Student: The target is a DinB-like domain-containing protein from bacteria, and the binder is a nanobody, each numbered sequentially along its chain.
Target sequence: MQRTLLLDMLAQNELTCSFALNRITAENSRLRLTETSASVGFIYRHLAETMLLFGTFFGIPTNVQNTTMGRTDEGAVYDLAESHQLLADGYAQFRKLVETTPDDAWLQPIDTPFFGTVSWGRLFGHVLFHNAHHTGQIAMALAHGTELR
Starting nanobody: DVQLVESGGGLVHPGGSLRLSCAASGRTFSIAVMGWFRQAPGKDREFVAAIDWNNGFPYYADSVQGRFTISRDNDKNSVYLQMNSLKPEDTAVYYCAAIENPPRVREPEYYNYWGRGTQVTVSS

Here is the predicted structure of the unmutated complex.
Amino acid sequence: MQRTLLLDMLAQNELTCSFALNRITAENSRLRLTETSASVGFIYRHLAETMLLFGTFFGIPTNVQNTTMGRTDEGAVYDLAESHQLLADGYAQFRKLVETTPDDAWLQPIDTPFFGTVSWGRLFGHVLFHNAHHTGQIAMALAHGTELR
Amino acid sequence: DVQLVESGGGLVHPGGSLRLSCAASGRTFSIAVMGWFRQAPGKDREFVAAIDWNNGFPYYADSVQGRFTISRDNDKNSVYLQMNSLKPEDTAVYYCAAIENPPRVREPEYYNYWGRGTQVTVSS
């Protein structure tokens, strides 16, 4: 039962996020909602990197380098195709995680450096909320942002 | 097999600092997390700090948060524990440990490999 619910939630998260993420271009990735906020490109890389990095708490290794979590946007330019690939990898690994995890594991404890010890399901939920949160920031920057330099 | 060798222990006054080192050798490619536990006389081993080998994120026990800093050097297969503002209650044998598979990084029974330990004594 939990497997089906979590797969549906992950699929809806991917679909809902795609409405804004699919509108990103190399050109509009430079938009910022305010002078002090991060660019669309930085937020998108952060969303994708974080998804893969959080997979490691579940025991899923990754080669991704953290360039955004806990960091300020200093003007780095991120290759859009690479960010798309990282996001696809993130959804694929969490889909596989749900498919291979016994239903009773989702209430079990998992240690995190940020939230202490929480349940597997709570950490999975954070990943979904994090994706949606940053997609909302991207949508606002695409709609109302400017290039600031 | 993985072998872990600690160094850097010793005697310090309260408020002092020490830096512990742990070098790993052998089949180190299988390590996911390296960390530190400590055991005071008559007590169980308790979690101190750990660092994820892949992403570099640190874990800390509440009792050491803000005073201790864990770091890693992947080229040397080593982790370091910088211990500042030491208190008498930090007195213990400190063990380096490594785990192949999370998710229970704070629990000693999940760790696959252990060092022999190094004594840290904080005394007036």
């Amino acid at each position: 039962m939990q497997r089906t619910l979590l797969l549906d939630m992950l699929a809806q998260n991917e679909l809902t996020c795609s409405f804004a993420l699919n509108r990103i271009t190399a050109e509009n990735s430079r938009l910022r909602l305010t002078e002090t906020s991060a660019s669309v490109g930085f937020i998108y890389r952060h969303l994708a990197e974080t998804m893969l990095l959080f997979g490691t708490f579940f025991g899923i290794p990754t080669n991704v380098q953290n360039t955004t979590m806990g960091r300020t946007d200093e003007g780095a330019v991120y290759d859009l195709a690479e960010s798309h690939q990282l996001l696809a990898d993130g959804y694929a690994q969490f889909r596989k995680l749900v498919e291979t995890t016994p239903d009773d594991a989702w209430l079990q404890p998992i240690d995190t450096p940020f939230f202490g010890t929480v349940s597997w399901g709570r950490l999975f939920g954070h990943v979904l909320f994090h994706n949606a949160h940053h997609t909302g920031q991207i949508a606002m920057a695409l709609a109302h942002g400017t290039e600031l330099r | 097999d993985v072998q872990l060798v600690e160094s850097g222990g010793g005697l310090v006054h309260p408020g002092g600092s020490l830096r512990l080192s742990c070098a790993a050798s052998g089949r180190t490619f299988s390590i996911a997390v390296m960390g530190w536990f400590r055991q005071a006389p008559g007590k169980d081993r308790e979690f101190v700090a750990a660092i994820d080998w892949n992403n570099g994120f640190p874990y800390y026990a509440d009792s050491v948060q803000g005073r201790f800093t864990i770091s890693r050097d992947n080229d040397k297969n080593s982790v370091y524990l910088q211990m500042n503002s030491l208190k008498p209650e930090d007195t213990a044998v400190y063990y380096c440990a490594a785990i192949e598979n999370p998710p229970r990084v704070r629990e000693p029974e999940y760790y696959n490999y252990w060092g022999r330990g190094t004594q840290v004594t904080v005394s007036s």
How does the starting design sit?

Tutor: It uses two loops, CDR2 and CDR3. In CDR2, the binder's Phe57 lies in a greasy patch formed by the target's Leu53, Phe57, Met69, Pro113 and Phe114. Beside it, Tyr59 rests on the target's Asp111, Thr112 and Pro113, while the Asn54 and Asn55 side chains hydrogen-bond to the Thr62 backbone and to Thr56. CDR3 runs along the target's strand residues 109 to 111: Pro103, Val105 and Arg106 make backbone hydrogen bonds with Asp111, and Arg104 forms a salt bridge with it. All of this, structures and verdicts alike, is computed; no experiment stands behind it.

Student: The first mutant is Y59N + P103T. Tyr59 covers the target's Asp111, Thr112 and Pro113; Pro103 sits against Ile110 and Trp120 and shares backbone hydrogen bonding with Asp111. What happens?

Tutor: It is a far poorer predicted binder, so the starting design stays the best design so far. The model offers no reliable pose, so new contacts can't be described. Both substitutions put a smaller, polar side chain where a larger or greasier one was packed, which may be the reason, though the pair can't be separated.

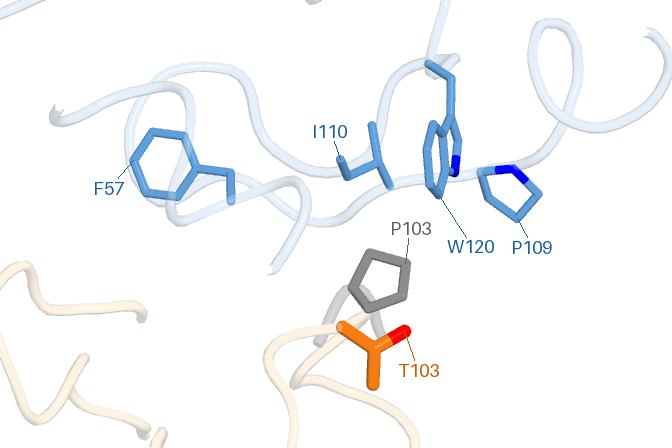
P103T, with the old side chain in gray, the new one in orange and the target's Phe57, Pro109, Ile110 and Trp120 in blue, laid onto the earlier design's pose. These views use one predicted model apiece and draw its polar contacts as dashes; a bond that most other predictions lack is treated as absent in the text.

Student: Next is N55T + V105L. Asn55 hydrogen-bonds to the target's Thr56 from CDR2, and Val105 reaches Asp111 through its backbone in CDR3. Both changes look mild.

Tutor: Even so, the mutant is inferior by the score, by a wide margin, and is set aside. Its placement can't be trusted. Threonine can still hydrogen-bond and leucine still has a backbone, so the contacts don't explain the size of the drop.

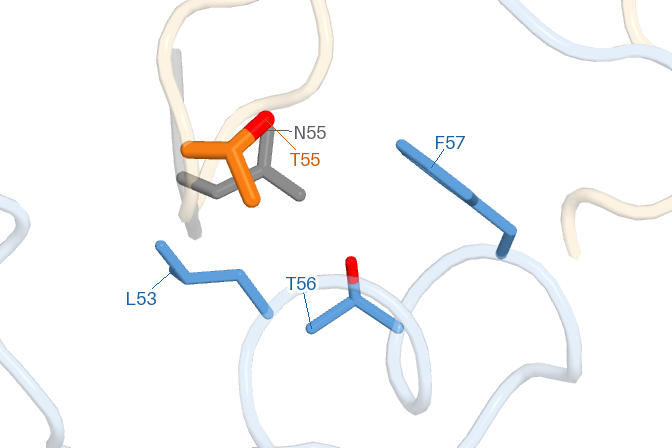
N55T beside the target's Leu53, Thr56 and Phe57.

Student: Then N54S + P102L. Asn54 hydrogen-bonds to the backbone of the target's Thr62, and Pro102, early in the CDR3 contact stretch, lies on Gly59.

Tutor: Together these are predicted to be strongly deleterious, and the starting design still leads. No pose is dependable here. One possibility is size: serine is shorter than asparagine, and leucine is bulkier than proline beside a small glycine. Which substitution matters more is unknown.

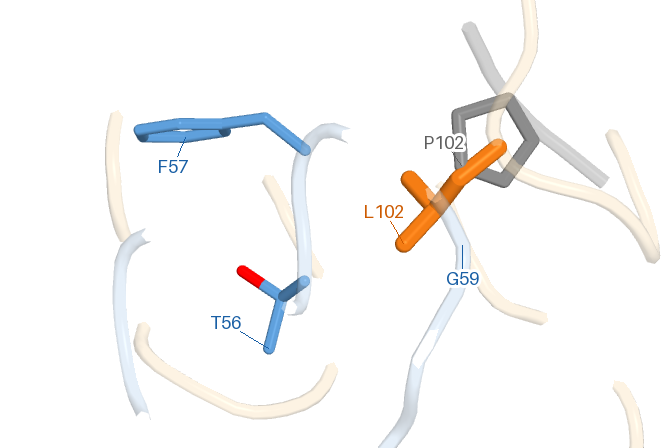
P102L near the target's Thr56, Phe57 and Gly59, laid onto the earlier design's pose.

Student: Now F29S + P58R. Phe29, in CDR1, has no steady contact with the target, and Pro58, in CDR2, only grazes the target's Pro113.

Tutor: This mutant is a better predicted binder, and becomes the best design so far. Yet Ser29 still has no steady contact, and Arg58 only grazes Pro113, as proline did. The contacts don't account for the gain, and nothing shows which substitution brings it.

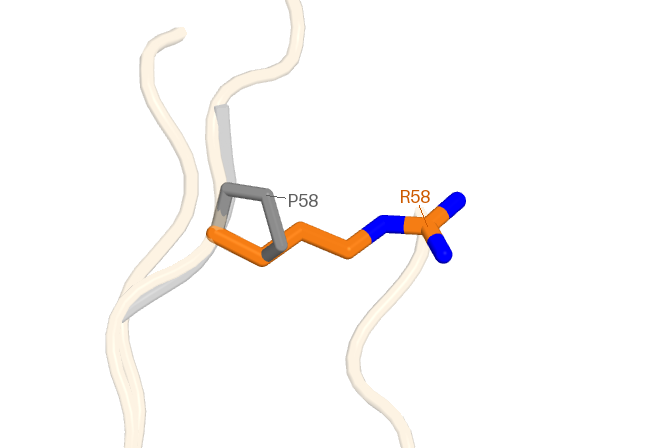
P58R, with no target residue close enough to be drawn.

Student: With Ser29 and Arg58 in place, the next mutant is F57M + R106N. The binder's Phe57 fills the greasy patch, and Arg106 packs on the target's Asp111, hydrogen-bonds to it through its backbone, and reaches the Thr112 backbone with its side chain.

Tutor: By the score it is far inferior, so Phe57 and Arg106 stay. The model settles on no convincing pose. Methionine is greasy but not aromatic, and asparagine lacks arginine's positive charge beside Asp111; either loss could contribute.

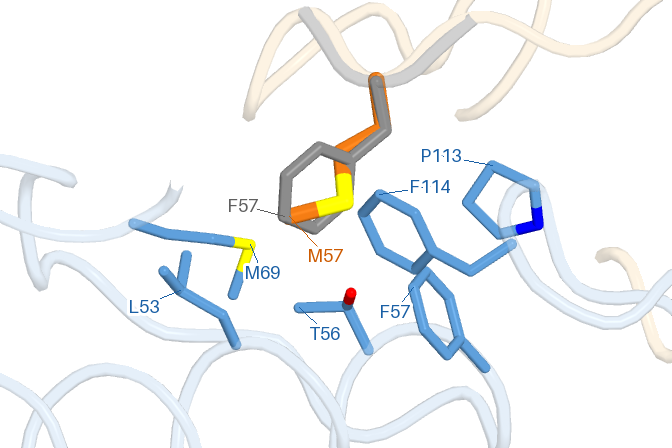
F57M among the target's Leu53, Thr56, Phe57, Met69, Pro113 and Phe114, laid onto the earlier design's pose.

Student: What about F57K + Y59W? Phe57 is still in its greasy patch, and Tyr59 still covers Asp111, Thr112 and Pro113.

Tutor: The pair is predicted to be highly deleterious and isn't kept. Again the contacts are too uncertain to read. Lysine would bring a charge into a greasy patch, a plausible cause. Tryptophan at 59 stays aromatic but is larger, and its own effect is hidden by the pairing.

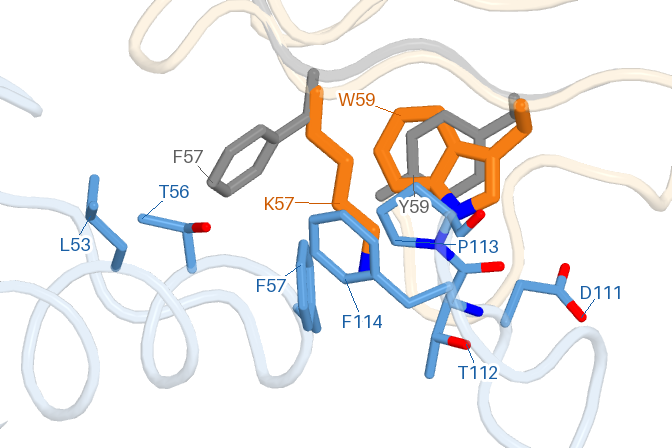
F57K and Y59W near the target's Leu53, Thr56, Phe57, Asp111, Thr112, Pro113 and Phe114, laid onto the earlier design's pose.

Student: Next, R58M + Y59H. Arg58 merely grazes the target's Pro113, while Tyr59 makes the fuller contact with Asp111, Thr112 and Pro113.

Tutor: A much poorer predicted binder results, and Arg58 and Tyr59 remain. With no confident placement, the cause stays open. Histidine is smaller than tyrosine, so lost coverage at 59 is a reasonable suspicion, but the change at 58 comes with it.

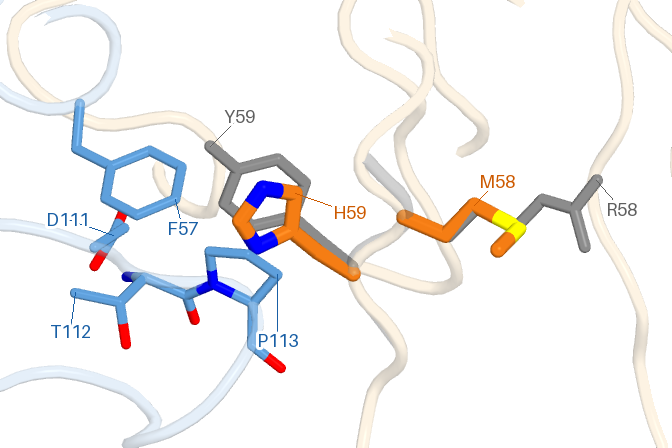
R58M and Y59H near the target's Phe57, Asp111, Thr112 and Pro113, laid onto the earlier design's pose.

Student: Back to CDR3 with P103Y + E107R. Pro103 packs on Ile110 and Trp120 and pairs with Asp111 through its backbone; Glu107 just brushes Asp111.

Tutor: These substitutions are predicted to be beneficial together, and the mutant becomes the best design so far. Tyr103 keeps the backbone pairing and Trp120, but trades Ile110 for Phe58. Arg107 still only brushes Asp111. The likely reason is a better match: an aromatic ring among aromatic residues, and a positive charge replacing a negative one near Asp111. The shares can't be divided.

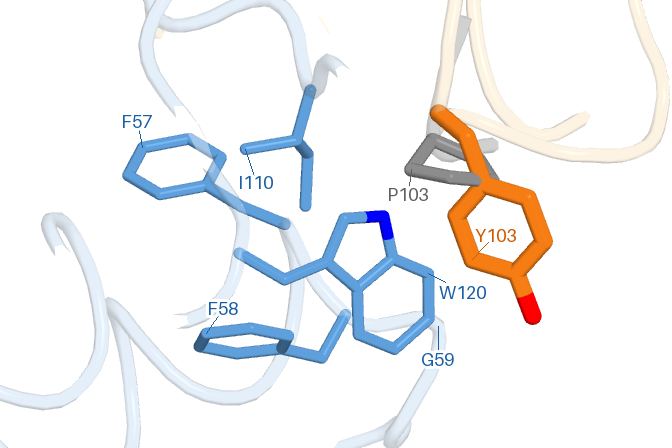
P103Y beside the target's Phe57, Phe58, Gly59, Ile110 and Trp120.

Student: With Tyr103 and Arg107 carried forward, N55V + F57I is tried. Asn55 hydrogen-bonds to the target's Thr56, next to the greasy patch holding the binder's Phe57.

Tutor: It falls far behind by the score, and the best design so far is unchanged. No steady pose emerges. Valine's side chain can't hydrogen-bond, and isoleucine is smaller than phenylalanine and not aromatic, so a weaker fit in CDR2 is a fair inference.

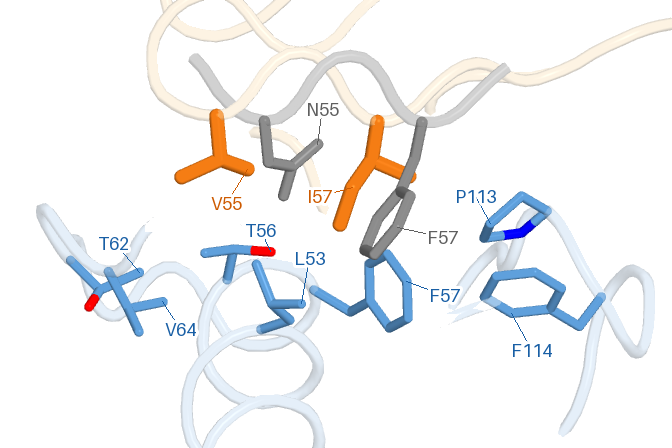
N55V and F57I near the target's Leu53, Thr56, Phe57, Thr62, Val64, Pro113 and Phe114.

Student: F57I returns, now with Y103P. Phe57 touches Leu53, Phe57, Met69, Pro113 and Phe114 on the target; Tyr103 touches Phe58 and Trp120 and pairs with Asp111.

Tutor: The mutant is a far poorer predicted binder, and is dropped. This time the contacts are readable. Ile57 keeps the target's Leu53, Phe57 and Pro113 but loses Met69 and Phe114. Pro103 goes back to Ile110 and Trp120, keeping the backbone pairing, and Tyr59 gains the target's Phe57. The shrunken greasy contact at 57 is a likely factor, though the loss of Tyr103 is mixed in.

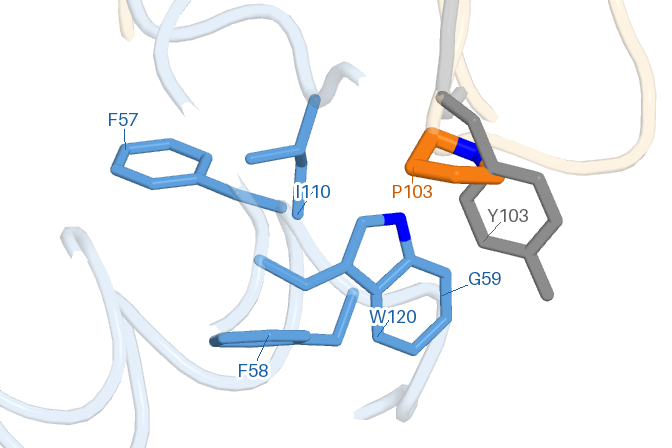
Y103P beside the target's Phe57, Phe58, Gly59, Ile110 and Trp120.

Student: Now P102L + R104W. Pro102 sits on the target's Gly59; Arg104 packs on Pro109 and forms the salt bridge with Asp111.

Tutor: It is inferior by a large margin, so both original residues stay. The pose is too doubtful to interpret. Tryptophan can't form that salt bridge, which may well hurt, but P102L also sits in an earlier poor mutant, so blame can't be assigned.

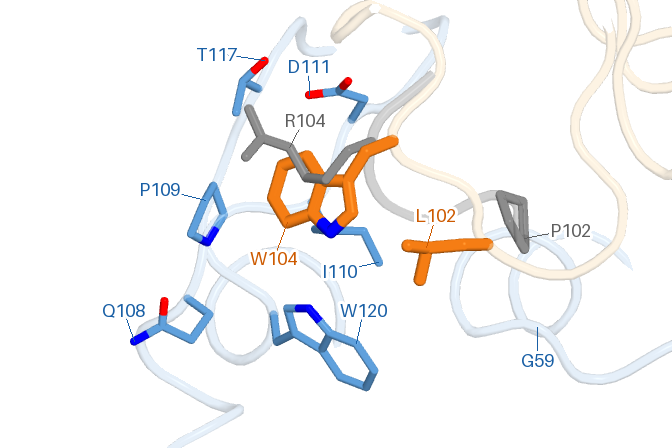
P102L and R104W near the target's Gly59, Gln108, Pro109, Ile110, Asp111, Thr117 and Trp120, laid onto the earlier design's pose.

Student: Y103R + R106N comes next. Tyr103 lies on Phe58 and Trp120, and Arg106 holds Asp111 and the Thr112 backbone.

Tutor: Predicted to be severely deleterious, the pair goes no further. Nothing about its contacts is certain. The charges seem misplaced: one is added beside aromatic residues and one is removed beside the acidic Asp111.

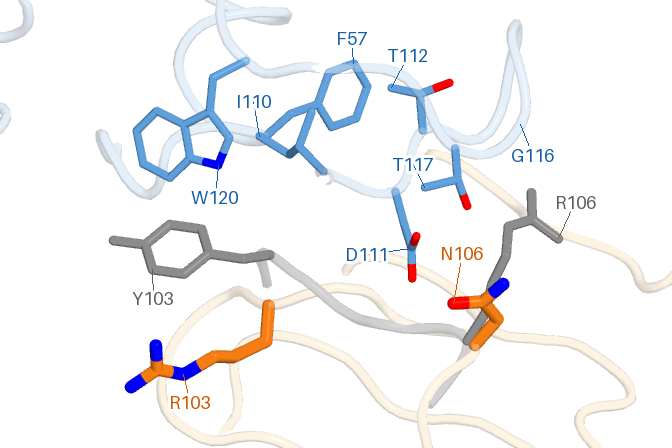
Y103R and R106N near the target's Phe57, Ile110, Asp111, Thr112, Gly116, Thr117 and Trp120, laid onto the earlier design's pose.

Student: In CDR2, D52Q + F57W. Asp52 just grazes the target's Thr56, and the binder's Phe57 fills the greasy patch.

Tutor: This is a better predicted binder and is carried forward. Trp57 keeps all five greasy contacts and adds a hydrogen bond to Thr56. Gln52 grazes Thr56 and the target's Phe57. Asn55 now packs on Thr56 instead of hydrogen-bonding to it. Tryptophan's larger aromatic surface, with a group that can hydrogen-bond, probably helps, though D52Q may share the credit.

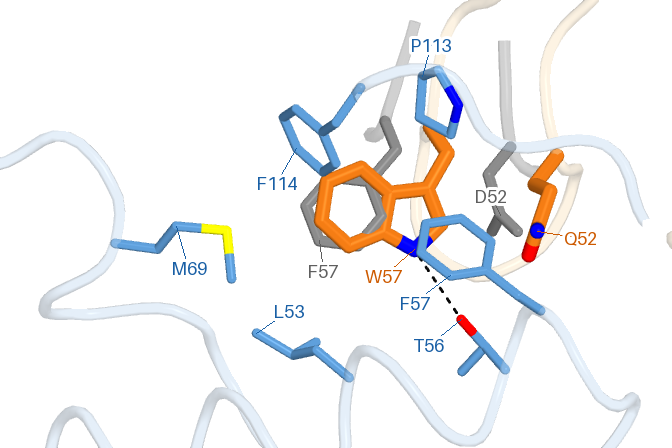
D52Q and F57W near the target's Leu53, Thr56, Phe57, Met69, Pro113 and Phe114.

Student: With Gln52 and Trp57 in place, R104F + R106N is next. Arg104 has its salt bridge to Asp111 and its contact with Pro109; Arg106 holds Asp111 and the Thr112 backbone.

Tutor: The score puts it far below the best design so far, which stands. The modelled pose is unreliable. Two positive charges near the acidic Asp111 disappear at once, a likely reason for the drop.

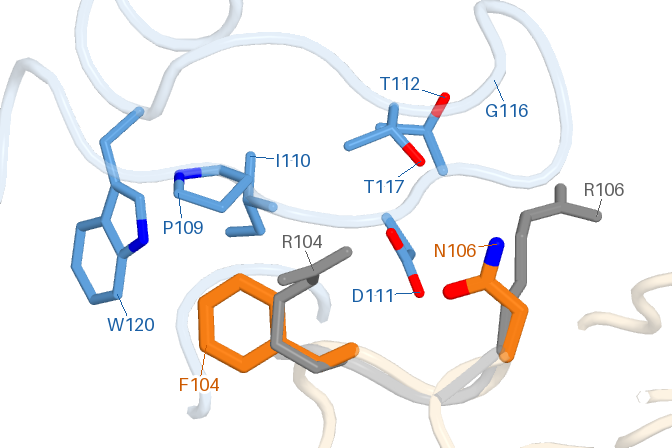
R104F and R106N near the target's Pro109, Ile110, Asp111, Thr112, Gly116, Thr117 and Trp120, laid onto the earlier design's pose.

Student: Would a gentler pair, R104H + R106T, do better at those same contacts?

Tutor: No, it too is a much poorer predicted binder, and both arginines stay. Its pose can't be pinned down either. Histidine is shorter and usually carries little positive charge, and threonine carries none, so weakened attraction to Asp111 again fits.

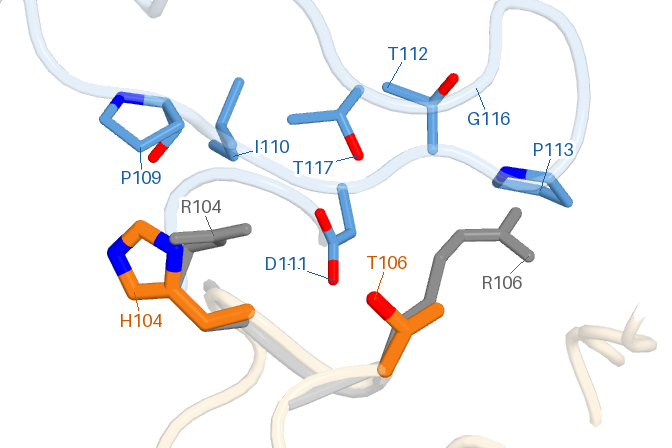
R104H and R106T near the target's Pro109, Ile110, Asp111, Thr112, Pro113, Gly116 and Thr117, laid onto the earlier design's pose.

Student: And Q52F + R106G? Gln52 only grazes Thr56 and the target's Phe57, while Arg106 has its usual contacts with Asp111 and Thr112.

Tutor: Strongly deleterious, by prediction, so it is rejected. No contacts can be assigned with confidence. Glycine has no side chain to reach the Thr112 backbone or pack on Asp111, a probable cause, though Q52F is untested alone.

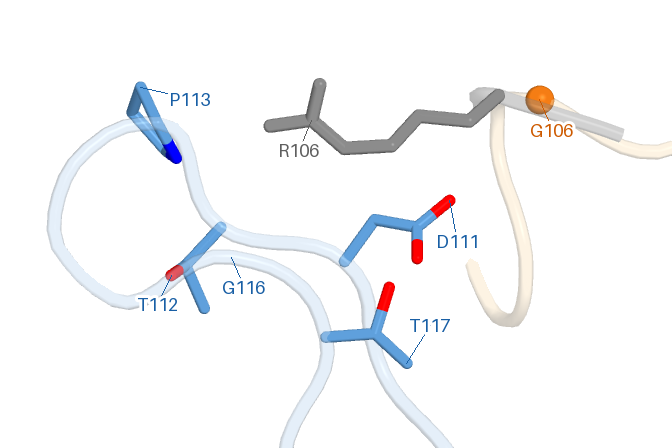
R106G near the target's Asp111, Thr112, Pro113, Gly116 and Thr117.

Student: Which design finishes as the overall best?

Tutor: The one carrying F29S + P58R, P103Y + E107R and D52Q + F57W. It is predicted to be far better than the starting design, with a confident modelled interface.
Final nanobody: DVQLVESGGGLVHPGGSLRLSCAASGRTSSIAVMGWFRQAPGKDREFVAAIQWNNGWRYYADSVQGRFTISRDNDKNSVYLQMNSLKPEDTAVYYCAAIENPYRVRRPEYYNYWGRGTQVTVSS

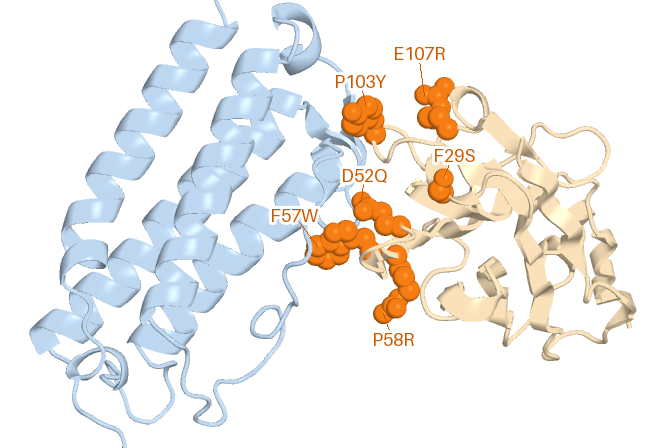
The whole final complex, with the target in pale blue, the binder in pale orange and the side chains that differ from the start as orange spheres.

Student: So what does this target want from a binder?

Tutor: The predictions favor a large aromatic side chain at binder position 57, in the greasy patch: tryptophan appears in a better mutant, while methionine, lysine and isoleucine appear only in far poorer ones. At 59, keep tyrosine; asparagine, histidine and even tryptophan all sit in losing pairs. At 103, tyrosine suits the aromatic Phe58 and Trp120, whereas threonine and arginine fare badly in their pairs.

Around the acidic Asp111, keep arginine at 104 and 106. Every replacement tried there weakens or removes the positive charge, and every such mutant is far poorer. Pro102 and Val105 are also best left alone, since leucine at either comes with a large predicted loss. Asn55 is worth keeping, though its hydrogen bond isn't essential: the best design does without it.

Avoid charge in the greasy patch and small or uncharged residues facing Asp111. Hold the finer points loosely, because every mutant changes two positions at once, and the benefit of F29S + P58R remains unexplained.